Designing a minibinder for a sponge death domain protein

The surface covered by this binder was a greasy patch between helices, rimmed by acidic side chains and flanked by a loop. It belonged to a death domain-containing protein from the sponge Amphimedon queenslandica.

Target sequence: MSTVRRRVFLLGINQLRLVRDVLKESNFIDAKWFDLGVELDLPYPQLKNIEDTYVNNPSRCLRECLSLWLTSANNCTWESLASALERMNQKPAATYGVPFESKLKL

Starting binder, 72 residues: DEEEEVEQIEALLRILKRQISHGNLSRIFSIFVRGSSRRVRRRLLRKRRRIFALYAALRAANNADEEEEEEQ

Predicted structure:
């Protein structure tokens, strides 16, 4: 009987494959893994260590970044991931405040 | 719990549908359906129409804008 309703469903390392599959289908660019780590509030020194360890292997860097997140962060939720992705996809000036029917023609 | 999991998945899909194609969104939905427990899968399938309804409306608006650069 689960009478205490907490709004916290937490992802763990067991969901690493699921998270990777979702990112792949969302057209996430592996080379942006560092920016994702920043938006997930991962410690900069650890992100830098991953970058330096797996030079020229963005797919591996992304996997390590997600593993770090799933094993060490306080708020591993699909909502946190979604918010991070949203913040990353906001381009500096061209995207902010512009609706997505932005195919100005011609 | 399962309700929280479904709520989080729905929130993720709502954000993603502004950023990716309907085809990719449909594949992600299928990933969750296949990767979830029976109760979560059932709840997701019941919500499928709602999750994708806003996308259909958005596509219709975009098609009108793209085909008629001018208001009609």
């Amino acid at each position: 009987m689960s009478t205490v309703r907490r709004r916290v469903f937490l992802l763990g390392i067991n969901q690493l494959r699921l998270v990777r599959d979702v990112l792949k289908e969302s057209n996430f660019i592996d080379a942006k893994w560092f920016d994702l780590g920043v938006e997930l509030d991962l410690p900069y020194p650890q992100l830098k260590n991953i970058e330096d360890t797996y030079v020229n292997n963005p797919s591996r860097c992304l996997r390590e970044c997600l593993s770090l997140w799933l094993t060490s962060a306080n708020n591993c939720t699909w909502e946190s991931l979604a918010s991070a992705l949203e913040r990353m996809n906001q381009k500096p000036a061209a995207t902010y405040g512009v609706p997505f029917e932005s195919k100005l023609k011609l | 719990d399962e309700e929280e999991e479904v709520e989080q998945i729905e929130a993720l899909l709502r954000i993603l549908k502004r950023q990716i194609s309907h085809g990719n969104l449909s594949r992600i939905f299928s990933i969750f359906v296949r990767g979830s427990s029976r109760r979560v899968r059932r709840r997701l399938l019941r919500k499928r129409r709602r999750i994708f309804a806003l996308y259909a409306a958005l596509r219709a608006a975009n098609n009108a804008d793209e085909e008629e650069e001018e208001e009609q």

The binder's first helix ran from the target's loop around F9, across W78 and A82, to E86 and N89. Its second helix covered target D21, V22, E25 and S26. All structures and outcomes here are a model's predictions, plausible but never checked by experiment. Each design was made by editing the current lead, the best binder up to that point.

The first design changed E to R at position 4, Q to F at 8, L to Q at 12 and R to Q at 18. Binder E4 had touched the target's loop, Q8 had hydrogen-bonded to the backbone of target F9 and W78, L12 had rested on target W78 and A82, and R18 had formed a salt bridge with target E86. The model found it far less likely to bind and could not place it reliably. Lost hydrogen bonds and lost hydrophobic contact may both have contributed.

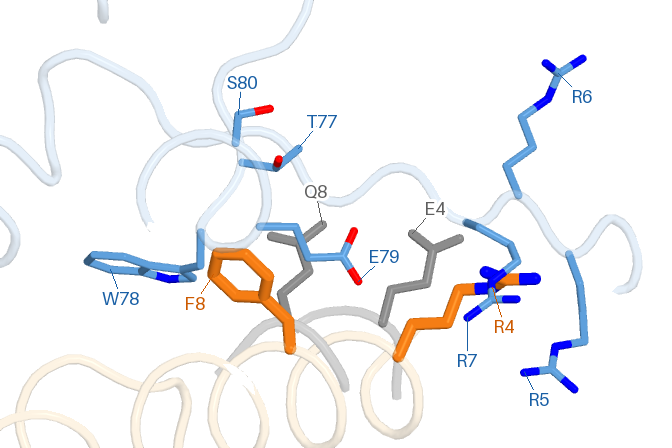
Q to F at 8 and E to R at 4, overlaid on the earlier pose near target R6, R7 and W78, with old side chains gray, new ones orange and target residues blue. Throughout, dashed lines are the polar contacts of just the one model drawn; the text counts only contacts that most of the models share.

The next design changed Q to R at position 8 and R to N at 18, the binder's links to the target backbone and E86. It was far less likely to bind, by the model, with no dependable placement. Arginine probably could not reproduce the hydrogen bonds of glutamine's amide, though the salt bridge was removed too.

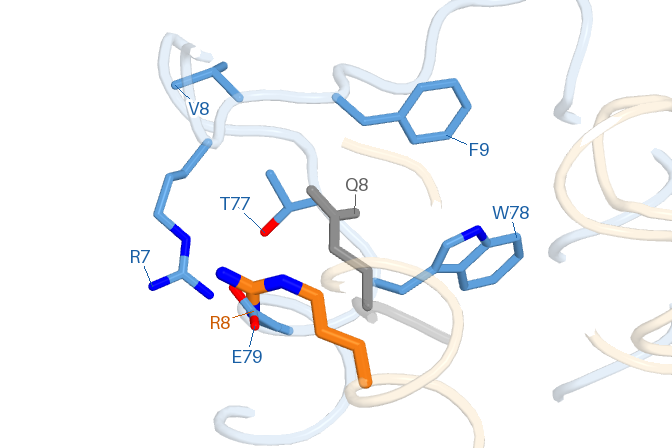
Q to R at 8, overlaid on the earlier pose near target F9 and W78.

Then came A to E at position 11, L to R at 12, I to A at 15 and E to R at 66. Binder A11 had grazed target E79, L12 and I15 had covered target W78, A82 and E86, and E66 had no steady partner. Predicted binding became far less likely, and no clear pose emerged. Burying a charge in the greasy patch was one plausible cost.

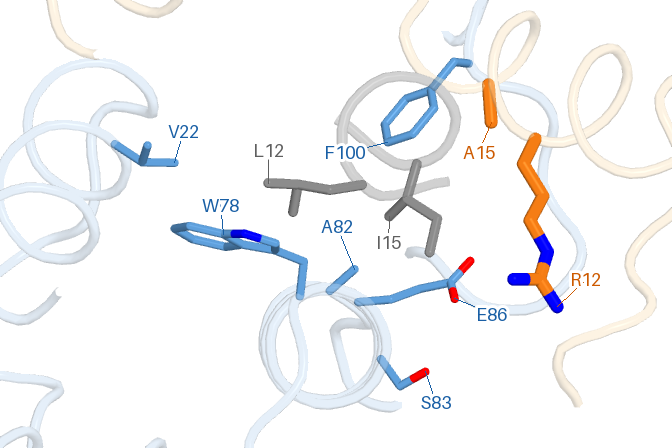
L to R at 12 and I to A at 15, overlaid on the earlier pose near target W78, A82 and E86.

Q to N at position 19 was paired with E to P at 69. Binder Q19 had hydrogen-bonded to target N89, while E69 lay outside the interface. The model judged this design about as likely to bind. The pose shifted and the shorter N19 only brushed target N89, suggesting that the bond was dispensable.

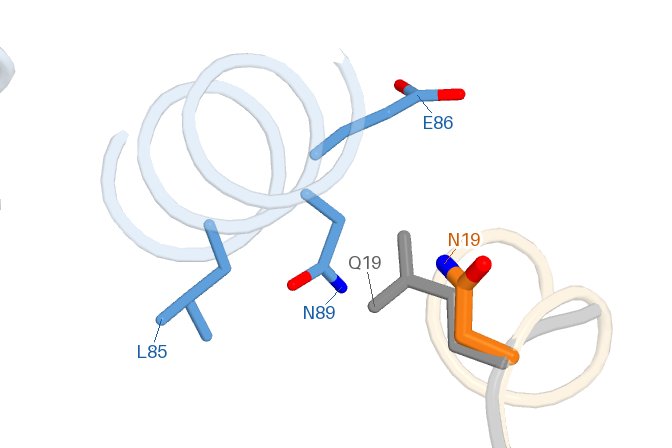
Q to N at 19, near target L85, E86 and N89.

On the second helix, N to Q at position 24 came with I to L at 31. Binder N24 had hydrogen-bonded to target N27 and the E25 backbone, and I31 had lain against target D21 and E25. More likely to bind by the model, this became the current lead. Binder Q24 kept the backbone bond, and L31 additionally reached target V22. Leucine's shape may have fitted better, though neither edit was tested alone.

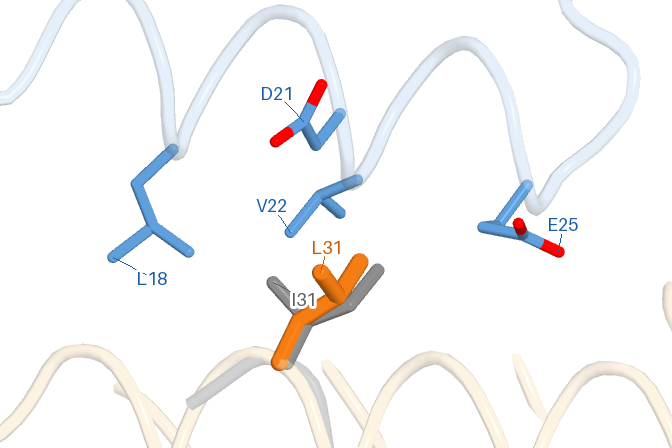
I to L at 31, near target D21, V22 and E25.

The next edits were I to V at position 9, which had skimmed target W78, and I to D at 15, which had covered target A82 and E86. The modelled chance of binding fell sharply. Binder D15 hardly reached target A82, and binder R18 lost its salt bridge. A short acid probably made a poor neighbor for the target's acidic E86.

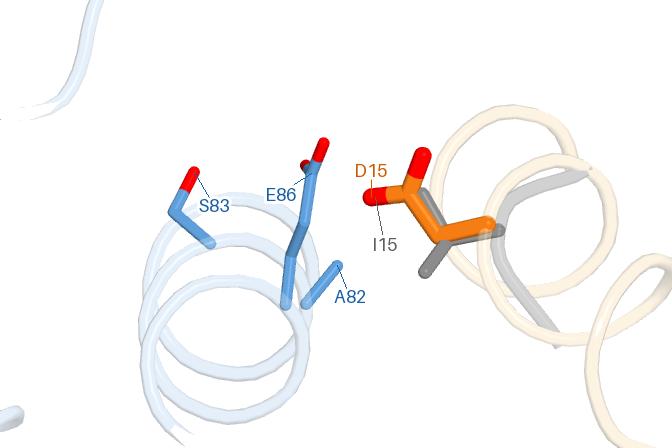
I to D at 15, near target A82 and E86.

N to L at position 62 altered a third-helix residue with no lasting target contact. The model rated this design more likely to bind, and it became the current lead, carrying Q24 and L31 along. L62 stayed off the interface and binder Q8 lost its packing against target F9, so the contacts did not explain the gain.

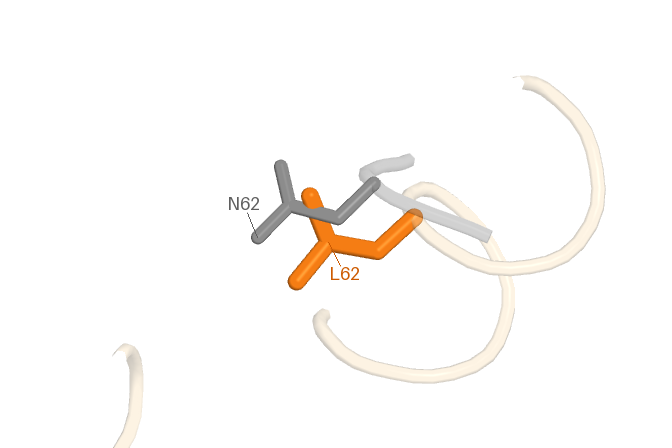
N to L at 62, with no target residue close enough to draw.

G to N at position 35 added a side chain where the binder had just grazed target L18. The predicted likelihood of binding held about level. Binder N35 settled against target L18 while binder I9 lost its packing against target W78, perhaps an even trade.

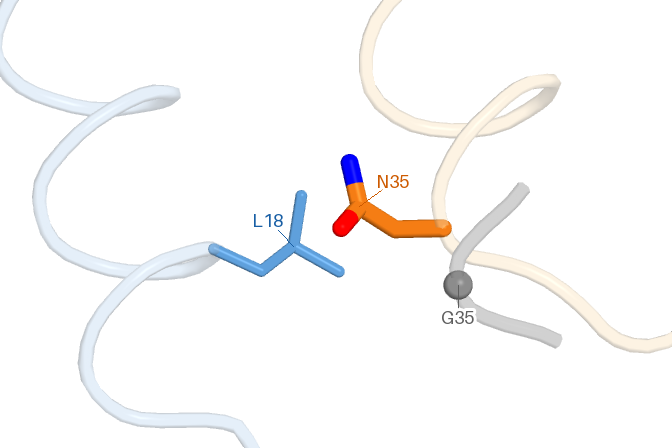
G to N at 35, beside target L18.

Another design changed I to L at position 15, over target A82 and E86, and L to Y at 31, against target D21 and V22. Binding was far less likely in the model. Binder L15 kept the same partners, but Y31 traded target V22 for E25. The ring may have been too bulky there, although the edit at 15 could also have mattered.

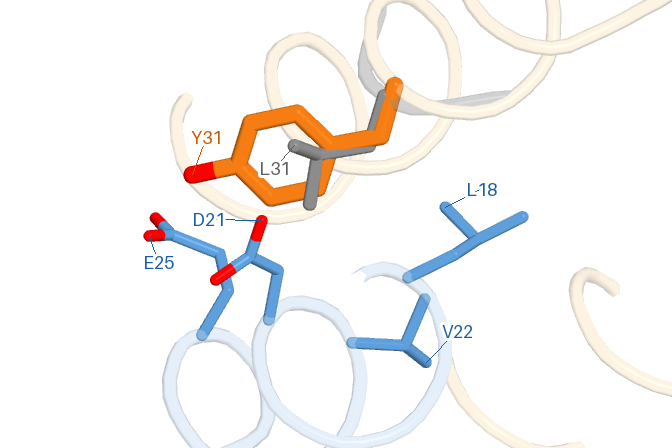
L to Y at 31, near target D21, V22 and E25.

Q to S at position 8, L to W at 12, Q to Y at 19 and Q to H at 24 arrived together. The glutamines had hydrogen-bonded to target F9 and W78, N89, and E25 and N27, respectively, while binder L12 had touched target W78 and A82. By the model, the result was far less likely to bind. Binder W12 spread onto target V22, L81 and L85, but of those hydrogen bonds only the one to W78 survived. The polar losses may have outweighed the wider packing.

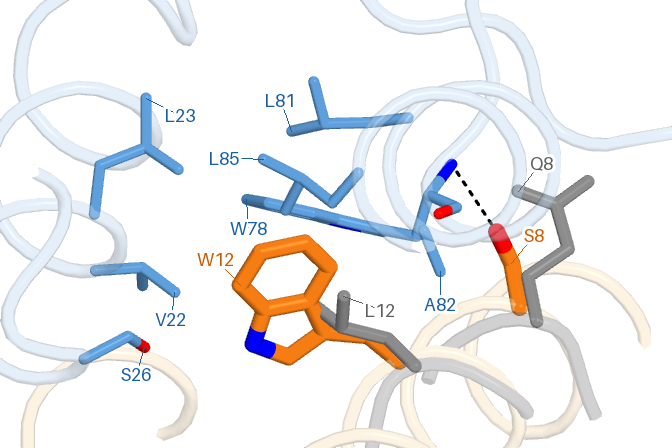
L to W at 12 and Q to S at 8, near target V22, W78, L81 and L85.

Next were L to N at position 16, which had touched target S26, and F to L at 32, which had spanned target L18, V22 and W78. The predicted chance of binding dropped steeply. Binder N16 scarcely met target S26, and L32 no longer reached target L18. Both edits probably thinned the hydrophobic cover.

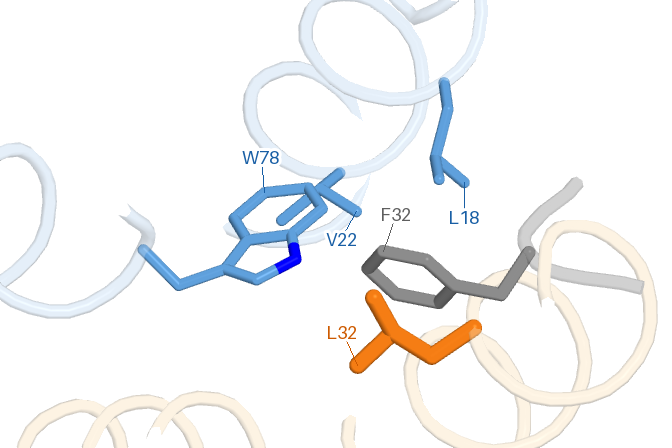
F to L at 32, near target L18, V22 and W78.

L to F at position 12 and I to Y at 15 came with S to A at 36 and V to A at 40. The first pair had covered target W78, A82 and E86, and the second had no steady contacts. The model found binding about equally likely, so the current lead stayed. Binder F12 added target V22, L81 and L85, while Y15 reached target L85 and took over the hydrogen bond to N89 from binder Q19. Binder E4 also sat near target E79, and repulsion may have offset the added contacts.

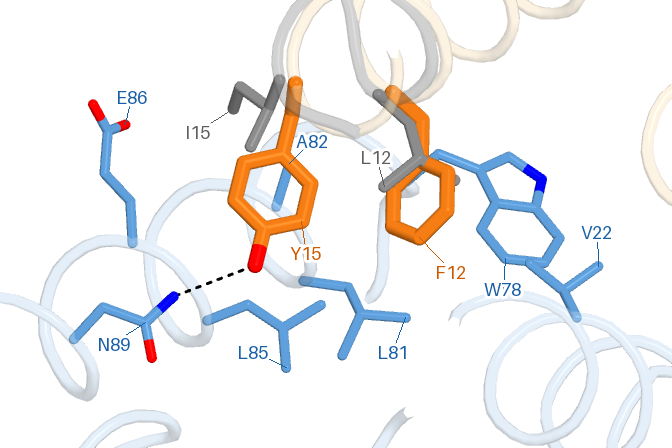
L to F at 12 and I to Y at 15, near target W78, L85 and N89.

The following design changed E to Y at position 4, I to Q at 15, R to E at 18 and F to S at 32. Binder E4 had touched target V8, I15 and F32 had covered parts of the greasy patch, and R18 by now had no steady partner. It was far less likely to bind, according to the model, which found no convincing pose. Making positions 15 and 32 small or polar plausibly cost hydrophobic contact.

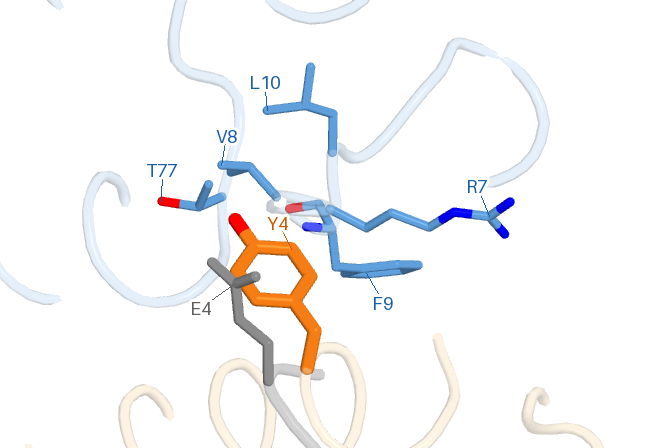
E to Y at 4, overlaid on the earlier pose near target R7, V8 and F9.

E to K at position 5 reversed the charge of a residue lying against target F9. This alone made binding far less likely in the model and left the placement uncertain. The target's nearby R6 and R7 may have repelled lysine, though the glutamate had shown no salt bridge to them.

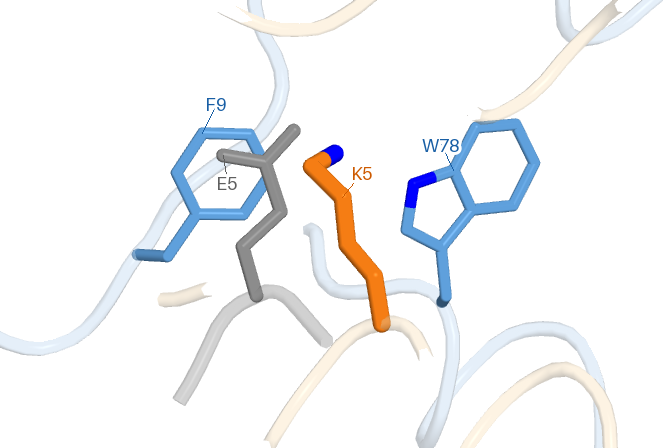
E to K at 5, overlaid on the earlier pose near target F9 and W78.

Q to R at position 8 was then combined with L to A at 12, R to A at 27 and L to I at 31. Binder Q8 had bonded to the target backbone, L12 had met target W78, R27 had formed a salt bridge with target E25, and L31 had touched target D21 and V22. The model made this design far less likely to bind, with no trustworthy pose. Disturbing both helices probably left too little to hold it.

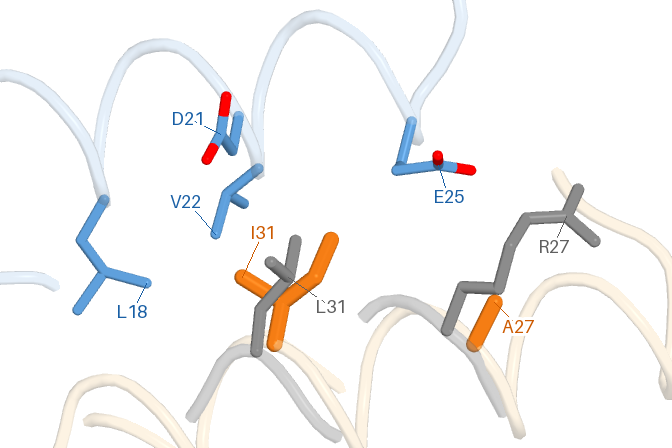
L to I at 31 and R to A at 27, overlaid on the earlier pose near target D21, V22 and E25.

I to L at position 20 and R to T at 27 replaced residues touching target S26 and E25, respectively. Binding became less likely, by the model. Both new side chains kept those neighbors, but the salt bridge vanished and binder L16 and I28 slipped off target S26. Losing the positive charge may have loosened this edge.

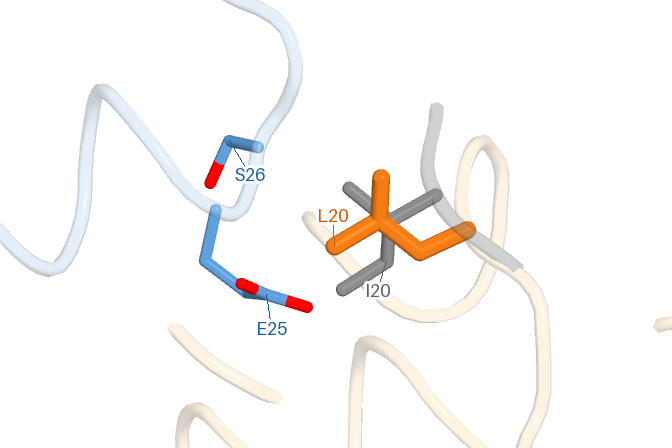
I to L at 20 near target E25 and S26, with the old binder overlaid on the new pose.

Another design changed D to Y at position 1, E to V at 5, I to Y at 28 and L to V at 31. Binder D1 had brushed target R7 and F9, E5 had touched target F9, and I28 and L31 had together covered target D21, V22, E25 and S26. Its modelled chance of binding was far lower, and its position was unresolved. Crowding at 28 or losing the acid at 5 could have been responsible.

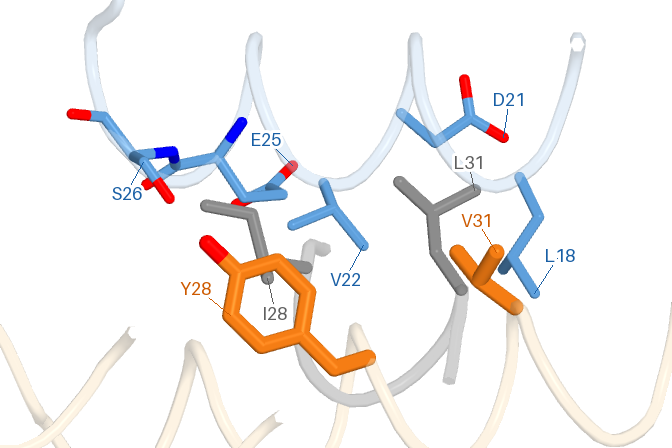
I to Y at 28 and L to V at 31, near target D21, V22, E25 and S26.

L to F at position 12 and I to Y at 15 returned, with D to S at 1 and R to P at 18. Binder L12 and I15 had covered target W78, A82 and E86, D1 had grazed the target's loop, and R18 had no steady contact. The model found this design far more likely to bind, and it became the current lead. The rings made the same broad contacts as before, including the hydrogen bond to target N89, and binder A11 met target E79. Binder S1 and P18 added no firm contacts. Since the same rings had earlier brought no gain, the accompanying edits probably mattered, perhaps by keeping binder E4 away from target E79.

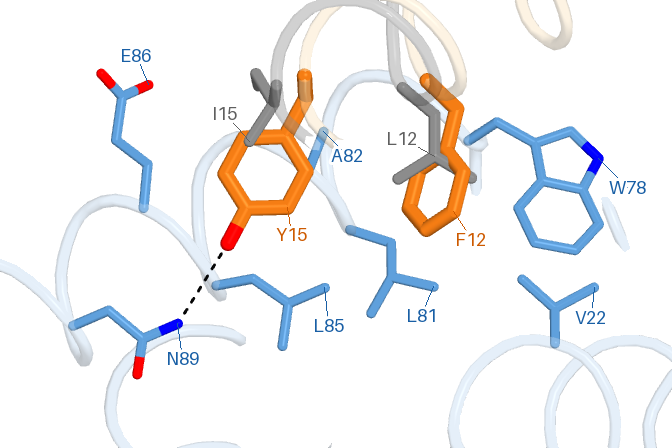
L to F at 12 and I to Y at 15, near target V22, W78, L81, L85 and N89.

That design was the best overall, and far more likely to bind than the start, by the model. It carried S1, F12, Y15, P18, Q24, L31 and L62.

Final binder: SEEEEVEQIEAFLRYLKPQISHGQLSRIFSLFVRGSSRRVRRRLLRKRRRIFALYAALRAALNADEEEEEEQ

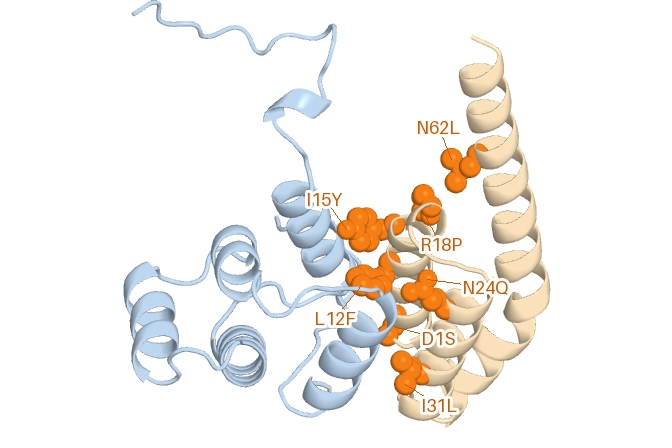
The final complex, with the target pale blue, the binder pale orange and side chains that differ from the start as orange spheres.

The predictions favored a binder with a hydrophobic center: F12 over target V22, W78, L81, A82 and L85, Y15 reaching target N89, and L31 and F32 around target V22, flanked by binder L16 and I28. The rings at 12 and 15 paid off in only one combination. At the edges, the model preferred binder Q8 bonding to the backbone of target F9 and W78, glutamate at 5 beside the target's loop, an amide at 24 for the backbone of target E25, and arginine at 27 for its charge. It disfavored lysine at 5 and, on the weaker evidence of combined edits, replacing Q8, putting small or charged residues at 12 or 15, placing tyrosine at 28 or 31, and shrinking F32.